# Mutations in a minibinder against UPF0201 protein DRN26_01740

The target is the archaeal UPF0201 protein DRN26_01740, or possibly one domain of it.

Target sequence: MRVKIRVPLNPTEDEEKVKNAILNIFPDAVMRTEGEYIIAETNNLRTLKELLEKQRIRDTARDVLMTSIVGNHIVFKINKQVATVGRVNFSVTEGPLGDIEVDIEAEEGENVNEIINYIAPSTLPPGVEPRRLSDDELLEL

Starting binder sequence: NEEEEKRKKFKEFLEKNRERFKREFRKFKKSPGKHDPELEKAFRIALLFLRQLLQSLEQLSEEELKLMIEEAKRAMRKLAEKVKEYLKKNQ

Folding the sequences together gives this model.
């Protein structure tokens, strides 16, 4: 798979702090500054996986990722401010300074569900296929 | 003490917003007219975000709590604005 990361870099922000927010979650990302954005790329999701486990939010993260599937992509946003302290927090709406946009592309022969299962392994019984929560299941939470 | 009271107030804020957005999500799903996939996604992610915060509230450090209070308030306010705009368009 390919992971493309984009985050706004506003004139009032410390560029190194914004870069470090990305590196806290994607420590081997190759980064460049392009105009008002920092653009990063990686093919390594291990630290994201480990942070979700440490924070004990894997079930919530899996549900967010399943909701975030667009074709062969998984597209979601991580709160930029929260990332500066090394936590993953999925954005509801974009903040005033923008958020970290993550686009995970499943390449030929890859499956978005398998990528999600790597990042946020299911706690469901063996043989139970992961799926997007229904409206009723979401409302029962 | 002040820290315990802050966590209690934040828990109440989270619970209130969870019930508010559950109710608004039900209305959104029943509404006639055009479907808005981005708003539906925002509802789903917001409810999951609130669930995660309620489950982890007692485990946040003081620094993390202060940050999460501010970010949660901002996020909930912005979602409420999006819901208002949607309702105006579909009246």
């Amino acid at each position: 798979m390919r992971v493309k990361i984009r985050v706004p870099l506003n004139p009032t922000e410390d560029e190194e702090k914004v870069k470090n927010a990305i590196l806290n979650i994607f420590p081997d990302a190759v980064m460049r500054t392009e105009g008002e954005y920092i653009i990063a790329e990686t093919n390594n999701l291990r630290t994201l996986k480990e942070l979700l486990e440490k924070q004990r939010i894997r079930d919530t993260a899996r549900d967010v990722l399943m909701t975030s599937i667009v074709g062969n992509h998984i597209v979601f946003k991580i709160n930029k401010q929260v990332a500066t302290v090394g936590r993953v927090n999925f954005s509801v709406t974009e903040g005033p300074l923008g958020d970290i946009e993550v686009d995970i592309e499943a390449e030929e022969g890859e499956n978005v569900n398998e990528i999600i299962n790597y990042i946020a392994p299911s706690t469901l019984p063996p043989g139970v296929e992961p799926r997007r929560l229904s409206d009723d299941e979401l409302l029962e939470l | 003490n002040e820290e315990e009271e802050k966590r209690k107030k934040f828990k109440e804020f989270l619970e209130k917003n969870r019930e508010r957005f559950k109710r608004e999500f039900r209305k959104f799903k029943k509404s006639p007219g055009k479907h808005d996939p981005e708003l539906e996604k925002a509802f789903r992610i917001a409810l999951l975000f609130l669930r995660q915060l309620l489950q982890s509230l007692e485990q946040l450090s003081e620094e993390e709590l202060k940050l999460m209070i501010e970010e949660a308030k901002r996020a909930m306010r912005k979602l409420a604005e999006k819901v208002k705009e949607y309702l105006k368009k579909n009246q």

All structures and binding outcomes here are computed predictions, and experiments could show something different.

1. Carrying K29L and L87R, the binder is predicted to bind better than the starting design. In binder helix 1, Lys29 forms a salt bridge with target Asp135, whereas Leu29 packs against that residue. Position 87, in helix 3, makes no lasting target contact in either form. This points toward Leu29, although neither mutation is tested alone. The variant becomes the parent, the design on which further mutations are made.

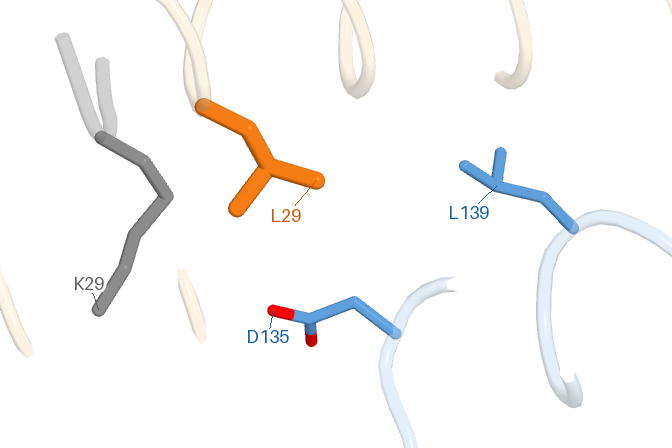
K29L beside target Asp135 and Leu139, with the old side chain in gray, the new one in orange and target residues in blue. In every panel, a dashed line is a polar contact in that particular model; a bond that most other predictions lack is treated as absent in the text.

2. For the K22Y and M68K variant, predicted affinity declines sharply. In the parent, Lys22 hydrogen-bonds to the backbone of target Leu139 and Leu141, and Met68 rests on target Val82. The variant cannot be placed reliably on the target. Losing the lysine's bonds and bringing a charge up to a valine are both plausible causes. The parent is kept.

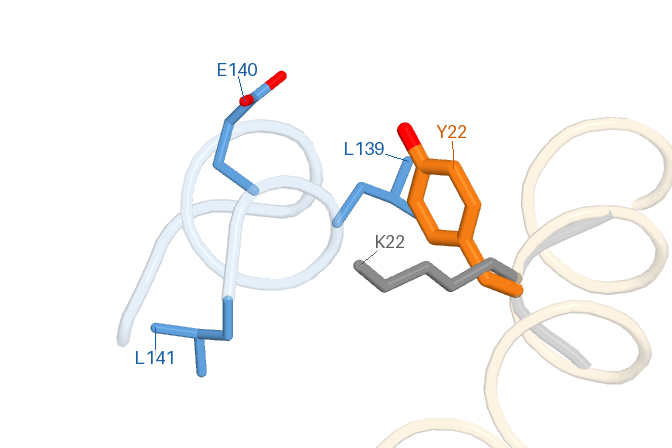
K22Y, overlaid on the parent's pose, near target Leu139, Glu140 and Leu141.

3. A42L with F49L leaves modelled binding essentially unchanged. In binder helix 2, Leu42 packs against target Val92, which alanine only grazes. Leu49 gives up the phenylalanine's contact with target Asn89 and merely brushes Phe90 and Ser91. The gain and loss may cancel, and neither mutation is retained.

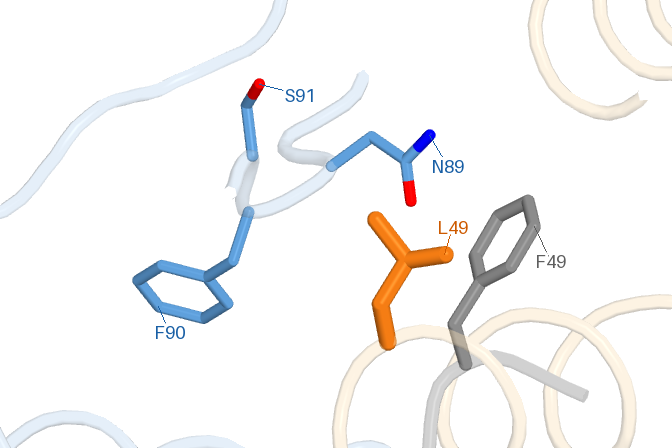
F49L with target Asn89, Phe90 and Ser91.

4. With F25W and R44E, the binder is expected to bind about as well as the parent. Trp25 keeps the packing against target Leu138 and Leu139 and adds Asp135. Arg44 forms salt bridges with target Asp63 and Asp135 and bonds to the Leu133 backbone, but lies near the like charge of Arg132. Glu44 instead pairs with target Arg132 and hydrogen-bonds to Thr67. This mixed patch seems to offer partners for either charge. The parent stands.

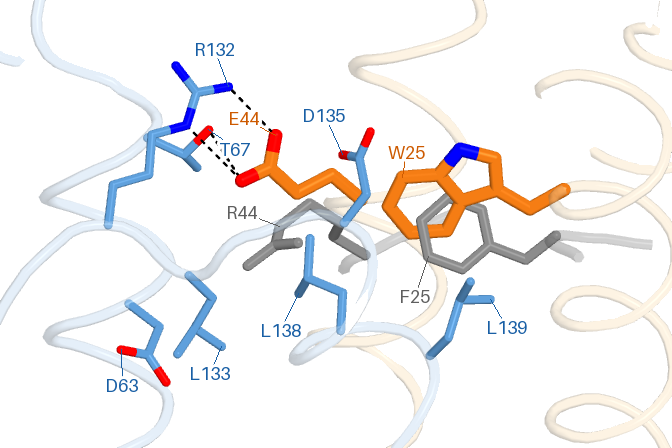
R44E and F25W among target Asp63, Thr67, Arg132, Asp135 and Leu138.

5. For the L29Q and E40V variant, computed affinity holds roughly steady. Gln29 trades packing against target Asp135 for a hydrogen bond to Asp136. Val40, in binder helix 2, removes a negative charge near target Asp135 but hardly reaches it. Any relief of repulsion may be offset by lost packing, and the pair is set aside.

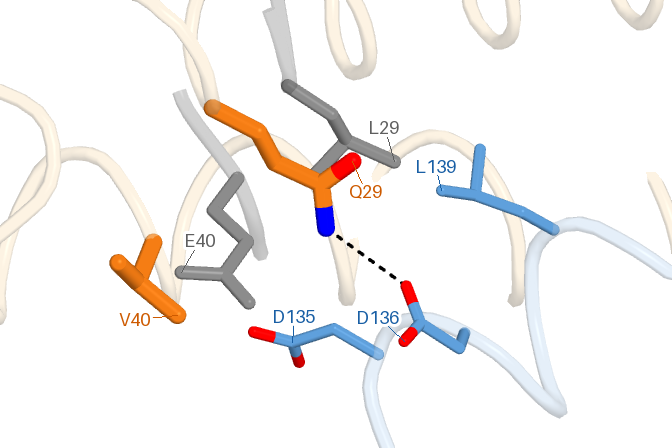
L29Q and E40V near target Asp135, Asp136 and Leu139.

6. R26H with R44K weakens predicted binding. His26, in binder helix 1, lies against target Leu139 as the arginine does. Lys44 retains the salt bridge to target Asp135 but loses the one to Asp63 and the bond to the Leu133 backbone. Unlike Glu44, it gains no new partners in exchange, which may explain the decline, though His26 could contribute. Both are discarded.

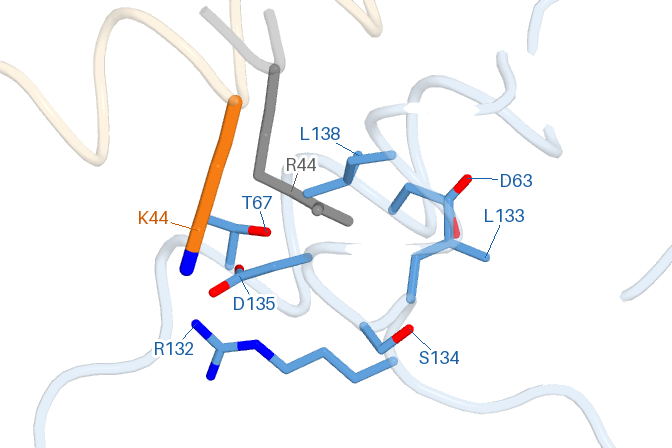
R44K with target Asp63, Arg132, Leu133, Asp135 and Leu138.

7. Carrying L67M and E71H, the binder falls below the parent in modelled binding. In binder helix 3, Leu67 covers target Gln81, Val82 and Val85, while Met67 misses Val85. His71 keeps the glutamate's hydrogen bond to target Asn79 and adds one to Asn89, but no longer packs against Val82. The added bond may not repay the poorer coverage of the valines. The parent is unchanged.

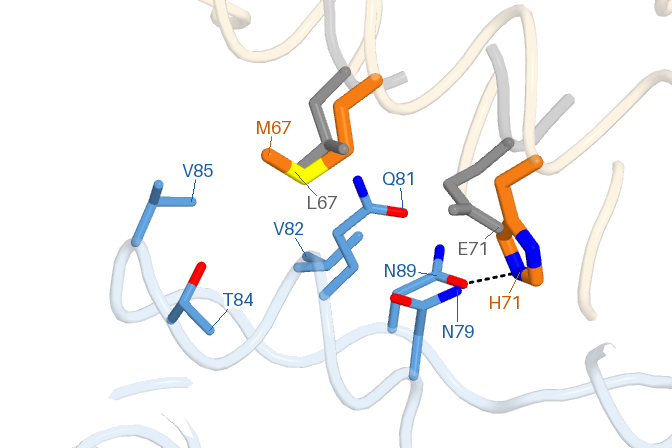
L67M and E71H facing target Asn79, Gln81, Val82, Val85 and Asn89.

8. For the R51L and M68T variant, predicted affinity stays about level. Leu51, in binder helix 2, preserves the arginine's packing against target Leu141, suggesting that this contact needs no charge. The shorter Thr68 leaves target Val82 and only skims Asn89. New packing elsewhere, including binder Lys41 against target Thr67, may compensate. Neither mutation is carried forward.

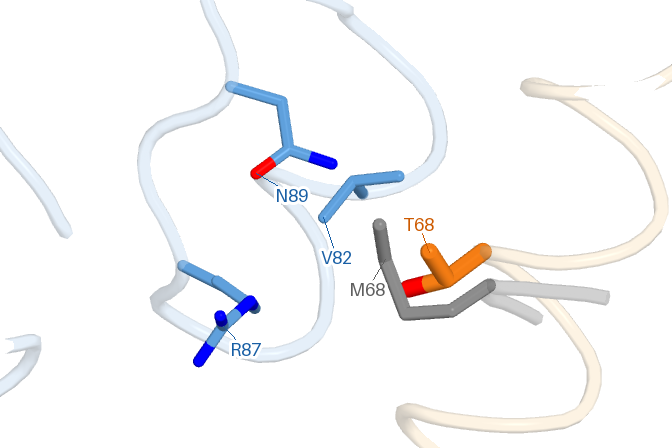
M68T near target Val82, Arg87 and Asn89.

9. L67Y with A75R greatly weakens computed binding. In the parent's helix 3, Leu67 sits against target Gln81, Val82 and Val85, and Ala75 against target Val92. No dependable bound arrangement emerges for the variant, so its contacts are unknown. Both replacements are larger and more polar, and either could disrupt a close nonpolar fit. The pair is dropped.

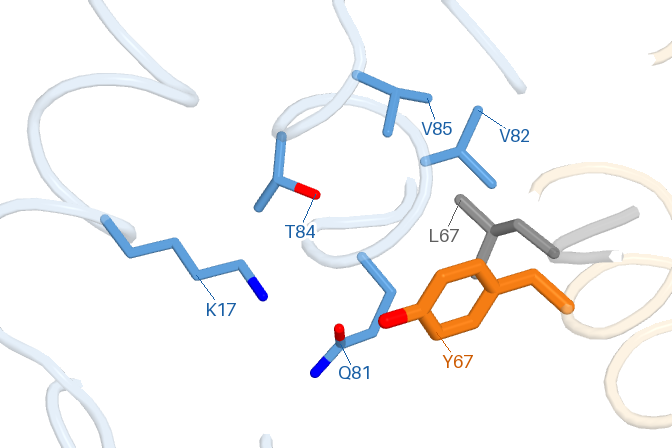
L67Y with target Gln81, Val82, Thr84 and Val85.

10. With E40P and Q52S, the binder is predicted to bind less well than the parent. Pro40 removes the acid near target Asp135 and makes no persistent contact, while Ser52 touches target Thr60 in place of the glutamine's Ile57. Binder Arg44 also loses its bonds to target Asp63 and Leu133. Proline lacks a backbone amide hydrogen and may disturb helix 2, which holds all three binder positions. The parent remains.

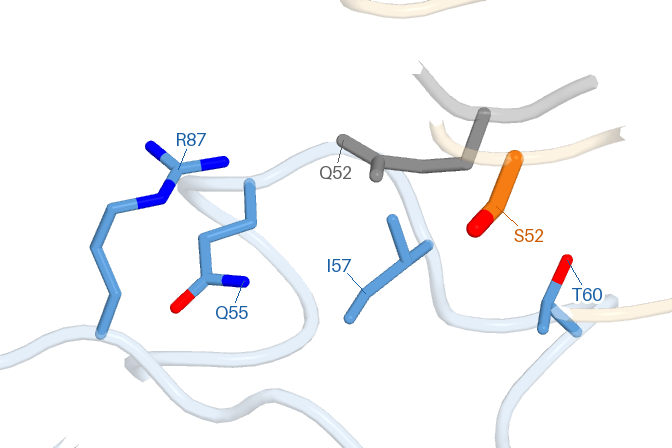
Q52S beside target Gln55, Ile57, Thr60 and Arg87.

11. For the R18E and A75L variant, modelled affinity falls steeply. In binder helix 1, Arg18 donates a hydrogen bond to the backbone of target Leu141, which Glu18 cannot do. Leu75 still meets target Val92, but binder Ala46 loses its contact there. These modest changes do not explain so large a decline, although the similar result with Arg75 suggests that position 75 has little spare room. Neither mutation is kept.

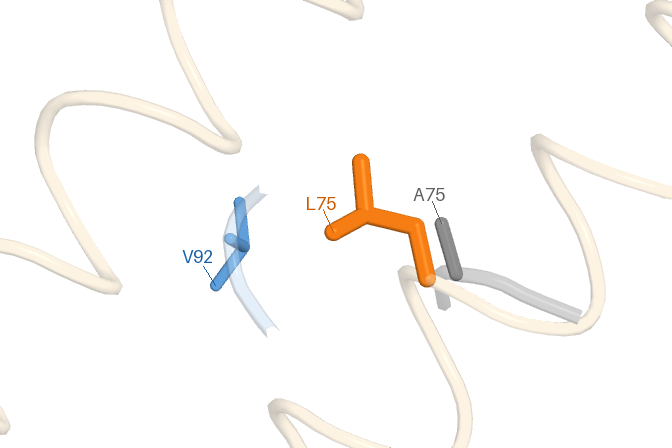
A75L against target Val92.

12. F49Y with L67K reduces predicted binding. Tyr49 packs against target Val92 instead of Asn89. Lys67 holds on to target Val85 but loses Gln81 and Val82. A flexible, charged side chain is probably a poor substitute for leucine on this patch, though the tyrosine's share cannot be separated. The parent is retained.

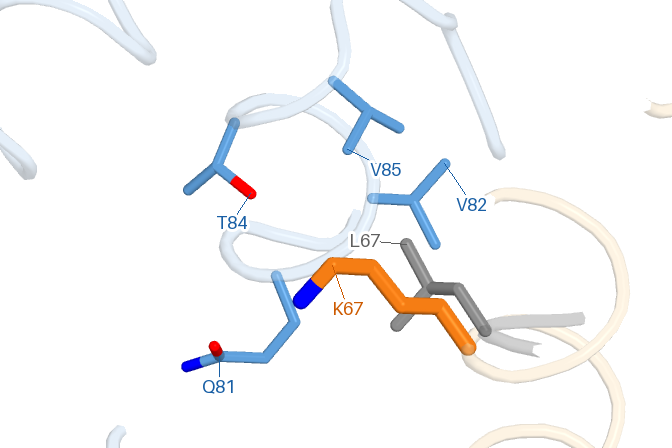
L67K with target Gln81, Val82, Thr84 and Val85.

13. Carrying R18Y and E71Q, the binder has weaker computed binding than the parent. Tyr18 loses the arginine's hydrogen bond to the backbone of target Leu141, and binder Lys22 loses its bond there too. Gln71 reproduces the glutamate's contacts with target Asn79 and Val82. The cost therefore seems more likely to arise around binder position 18. The variant is not pursued.

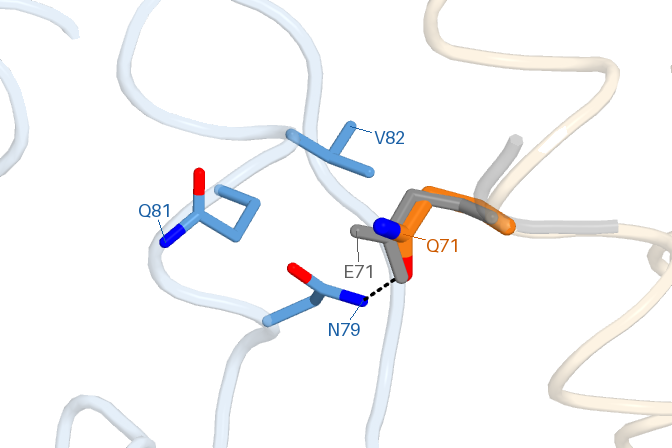
E71Q near target Asn79, Gln81 and Val82.

14. For the Q52L and K78Y variant, expected affinity declines. Leu52 keeps contact with target Ile57 and adds Thr60 and Phe90. Tyr78, in binder helix 3, lies against target Thr93 as the lysine does. These local contacts do not account for the result, though binder Glu63 and Glu64 both lose their packing against target Val85. The parent stays in place.

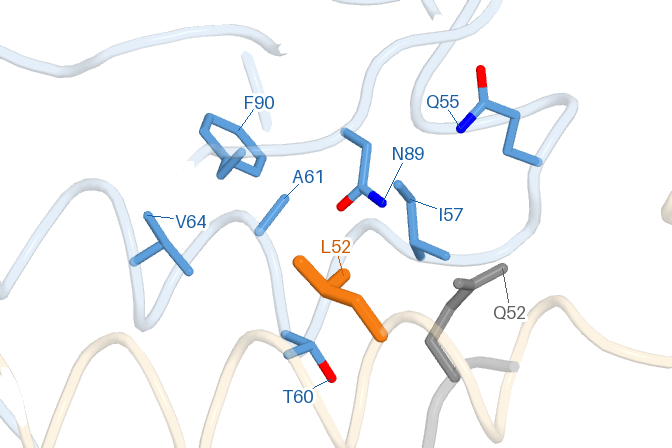
Q52L among target Ile57, Thr60, Asn89 and Phe90.

15. E40D with K78R strengthens predicted binding. The shorter Asp40 remains near the like charge of target Asp135 but forms a salt bridge with Arg132 that the parent's Glu40 lacks. Arg78 maintains the packing against target Thr93. Binder Ile45, Leu48 and Phe49 also gain contacts with target Thr67, Val64 and Val92, respectively. Both mutations preserve charge, so the benefit may lie in geometry. This variant becomes the parent.

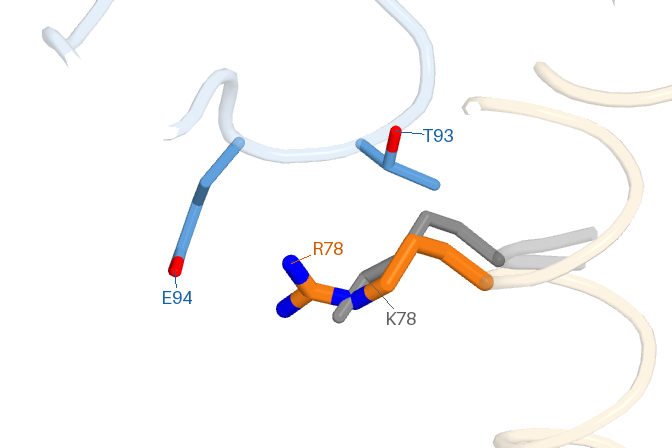
K78R beside target Thr93 and Glu94.

16. With K41A and L53M, both in helix 2, the binder is modelled as binding less well than the new parent. Lys41 lightly touches target Thr67, Ser68 and Val75, whereas Ala41 has no regular partner. Leu53 and Met53 each just reach target Asn89. Such faint contacts leave the decline unexplained, and both mutations are discarded.

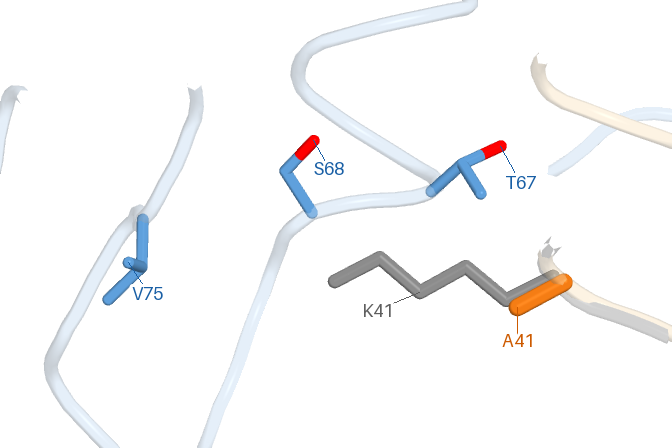
K41A near target Thr67, Ser68 and Val75.

17. For the I45M and E71Q variant, predicted affinity improves. Met45, in binder helix 2, keeps the isoleucine's contacts with target Val64 and Thr67 and gives up Val92. Gln71 matches the glutamate at target Asn79 and Gln81. The contacts show no evident gain, although unbranched methionine may fit the helix and this surface more easily. E71Q also appears in the weaker variant of round 13, so its own effect is unresolved. Both mutations are kept.

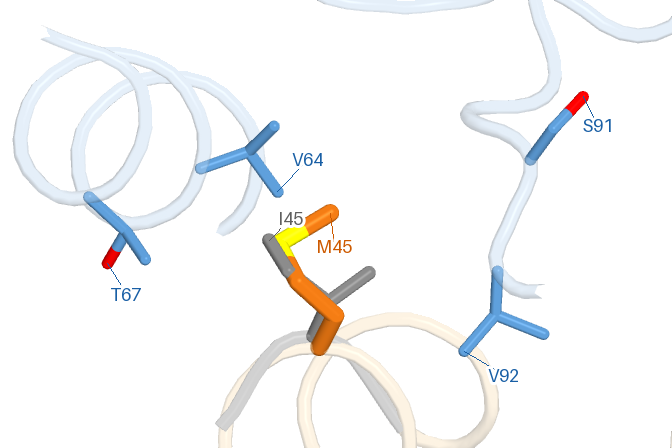
I45M with target Val64, Thr67, Ser91 and Val92.

The best design combines K29L, E40D, I45M, E71Q, K78R and L87R. It is predicted to bind far better than the starting design, and its interface is modelled with confidence.

Final binder sequence: NEEEEKRKKFKEFLEKNRERFKREFRKFLKSPGKHDPELDKAFRMALLFLRQLLQSLEQLSEEELKLMIEQAKRAMRRLAEKVKEYRKKNQ

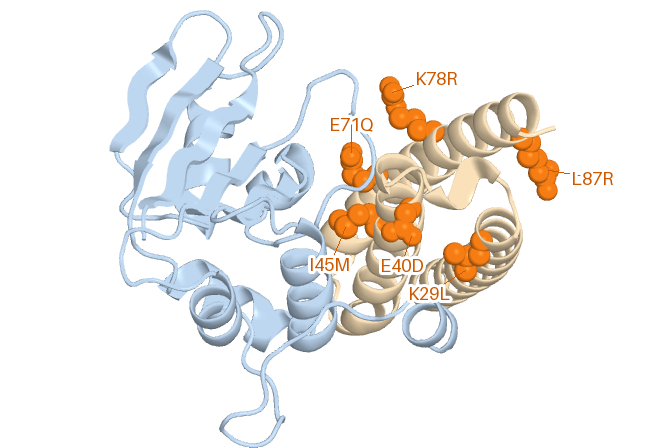
The final complex, with the target in pale blue, the binder in pale orange and side chains that differ from the start as orange spheres.

The predictions favor nonpolar side chains on all three binder helices. Phe25 and Leu47 cover target Leu138, with binder Leu29 nearby on target Asp135. Met45 and Leu48 meet target Val64, Phe49 and Leu79 meet target Val92, and Leu67 and Met68 share target Val82.

Around this packing, the favored polar groups match their surroundings. Binder Lys22 donates hydrogen bonds to the target's terminal backbone, and Arg78 to the backbone of target Glu94. Binder Asp40, Arg44, Arg51 and Glu64 pair with target Arg132, Asp135, Asp63 and Arg87, respectively, though positive charge at 44 and 51 appears replaceable. The amides of binder Gln52 and Gln71 bond to target Asn89 and Asn79.

Because mutations come in pairs, individual preferences remain inferences. The predictions favor keeping binder position 75 small, 67 a leucine, 52 a glutamine, and 18 and 22 basic. They argue against lysine at 68, beside target Val82, and against proline at binder position 40.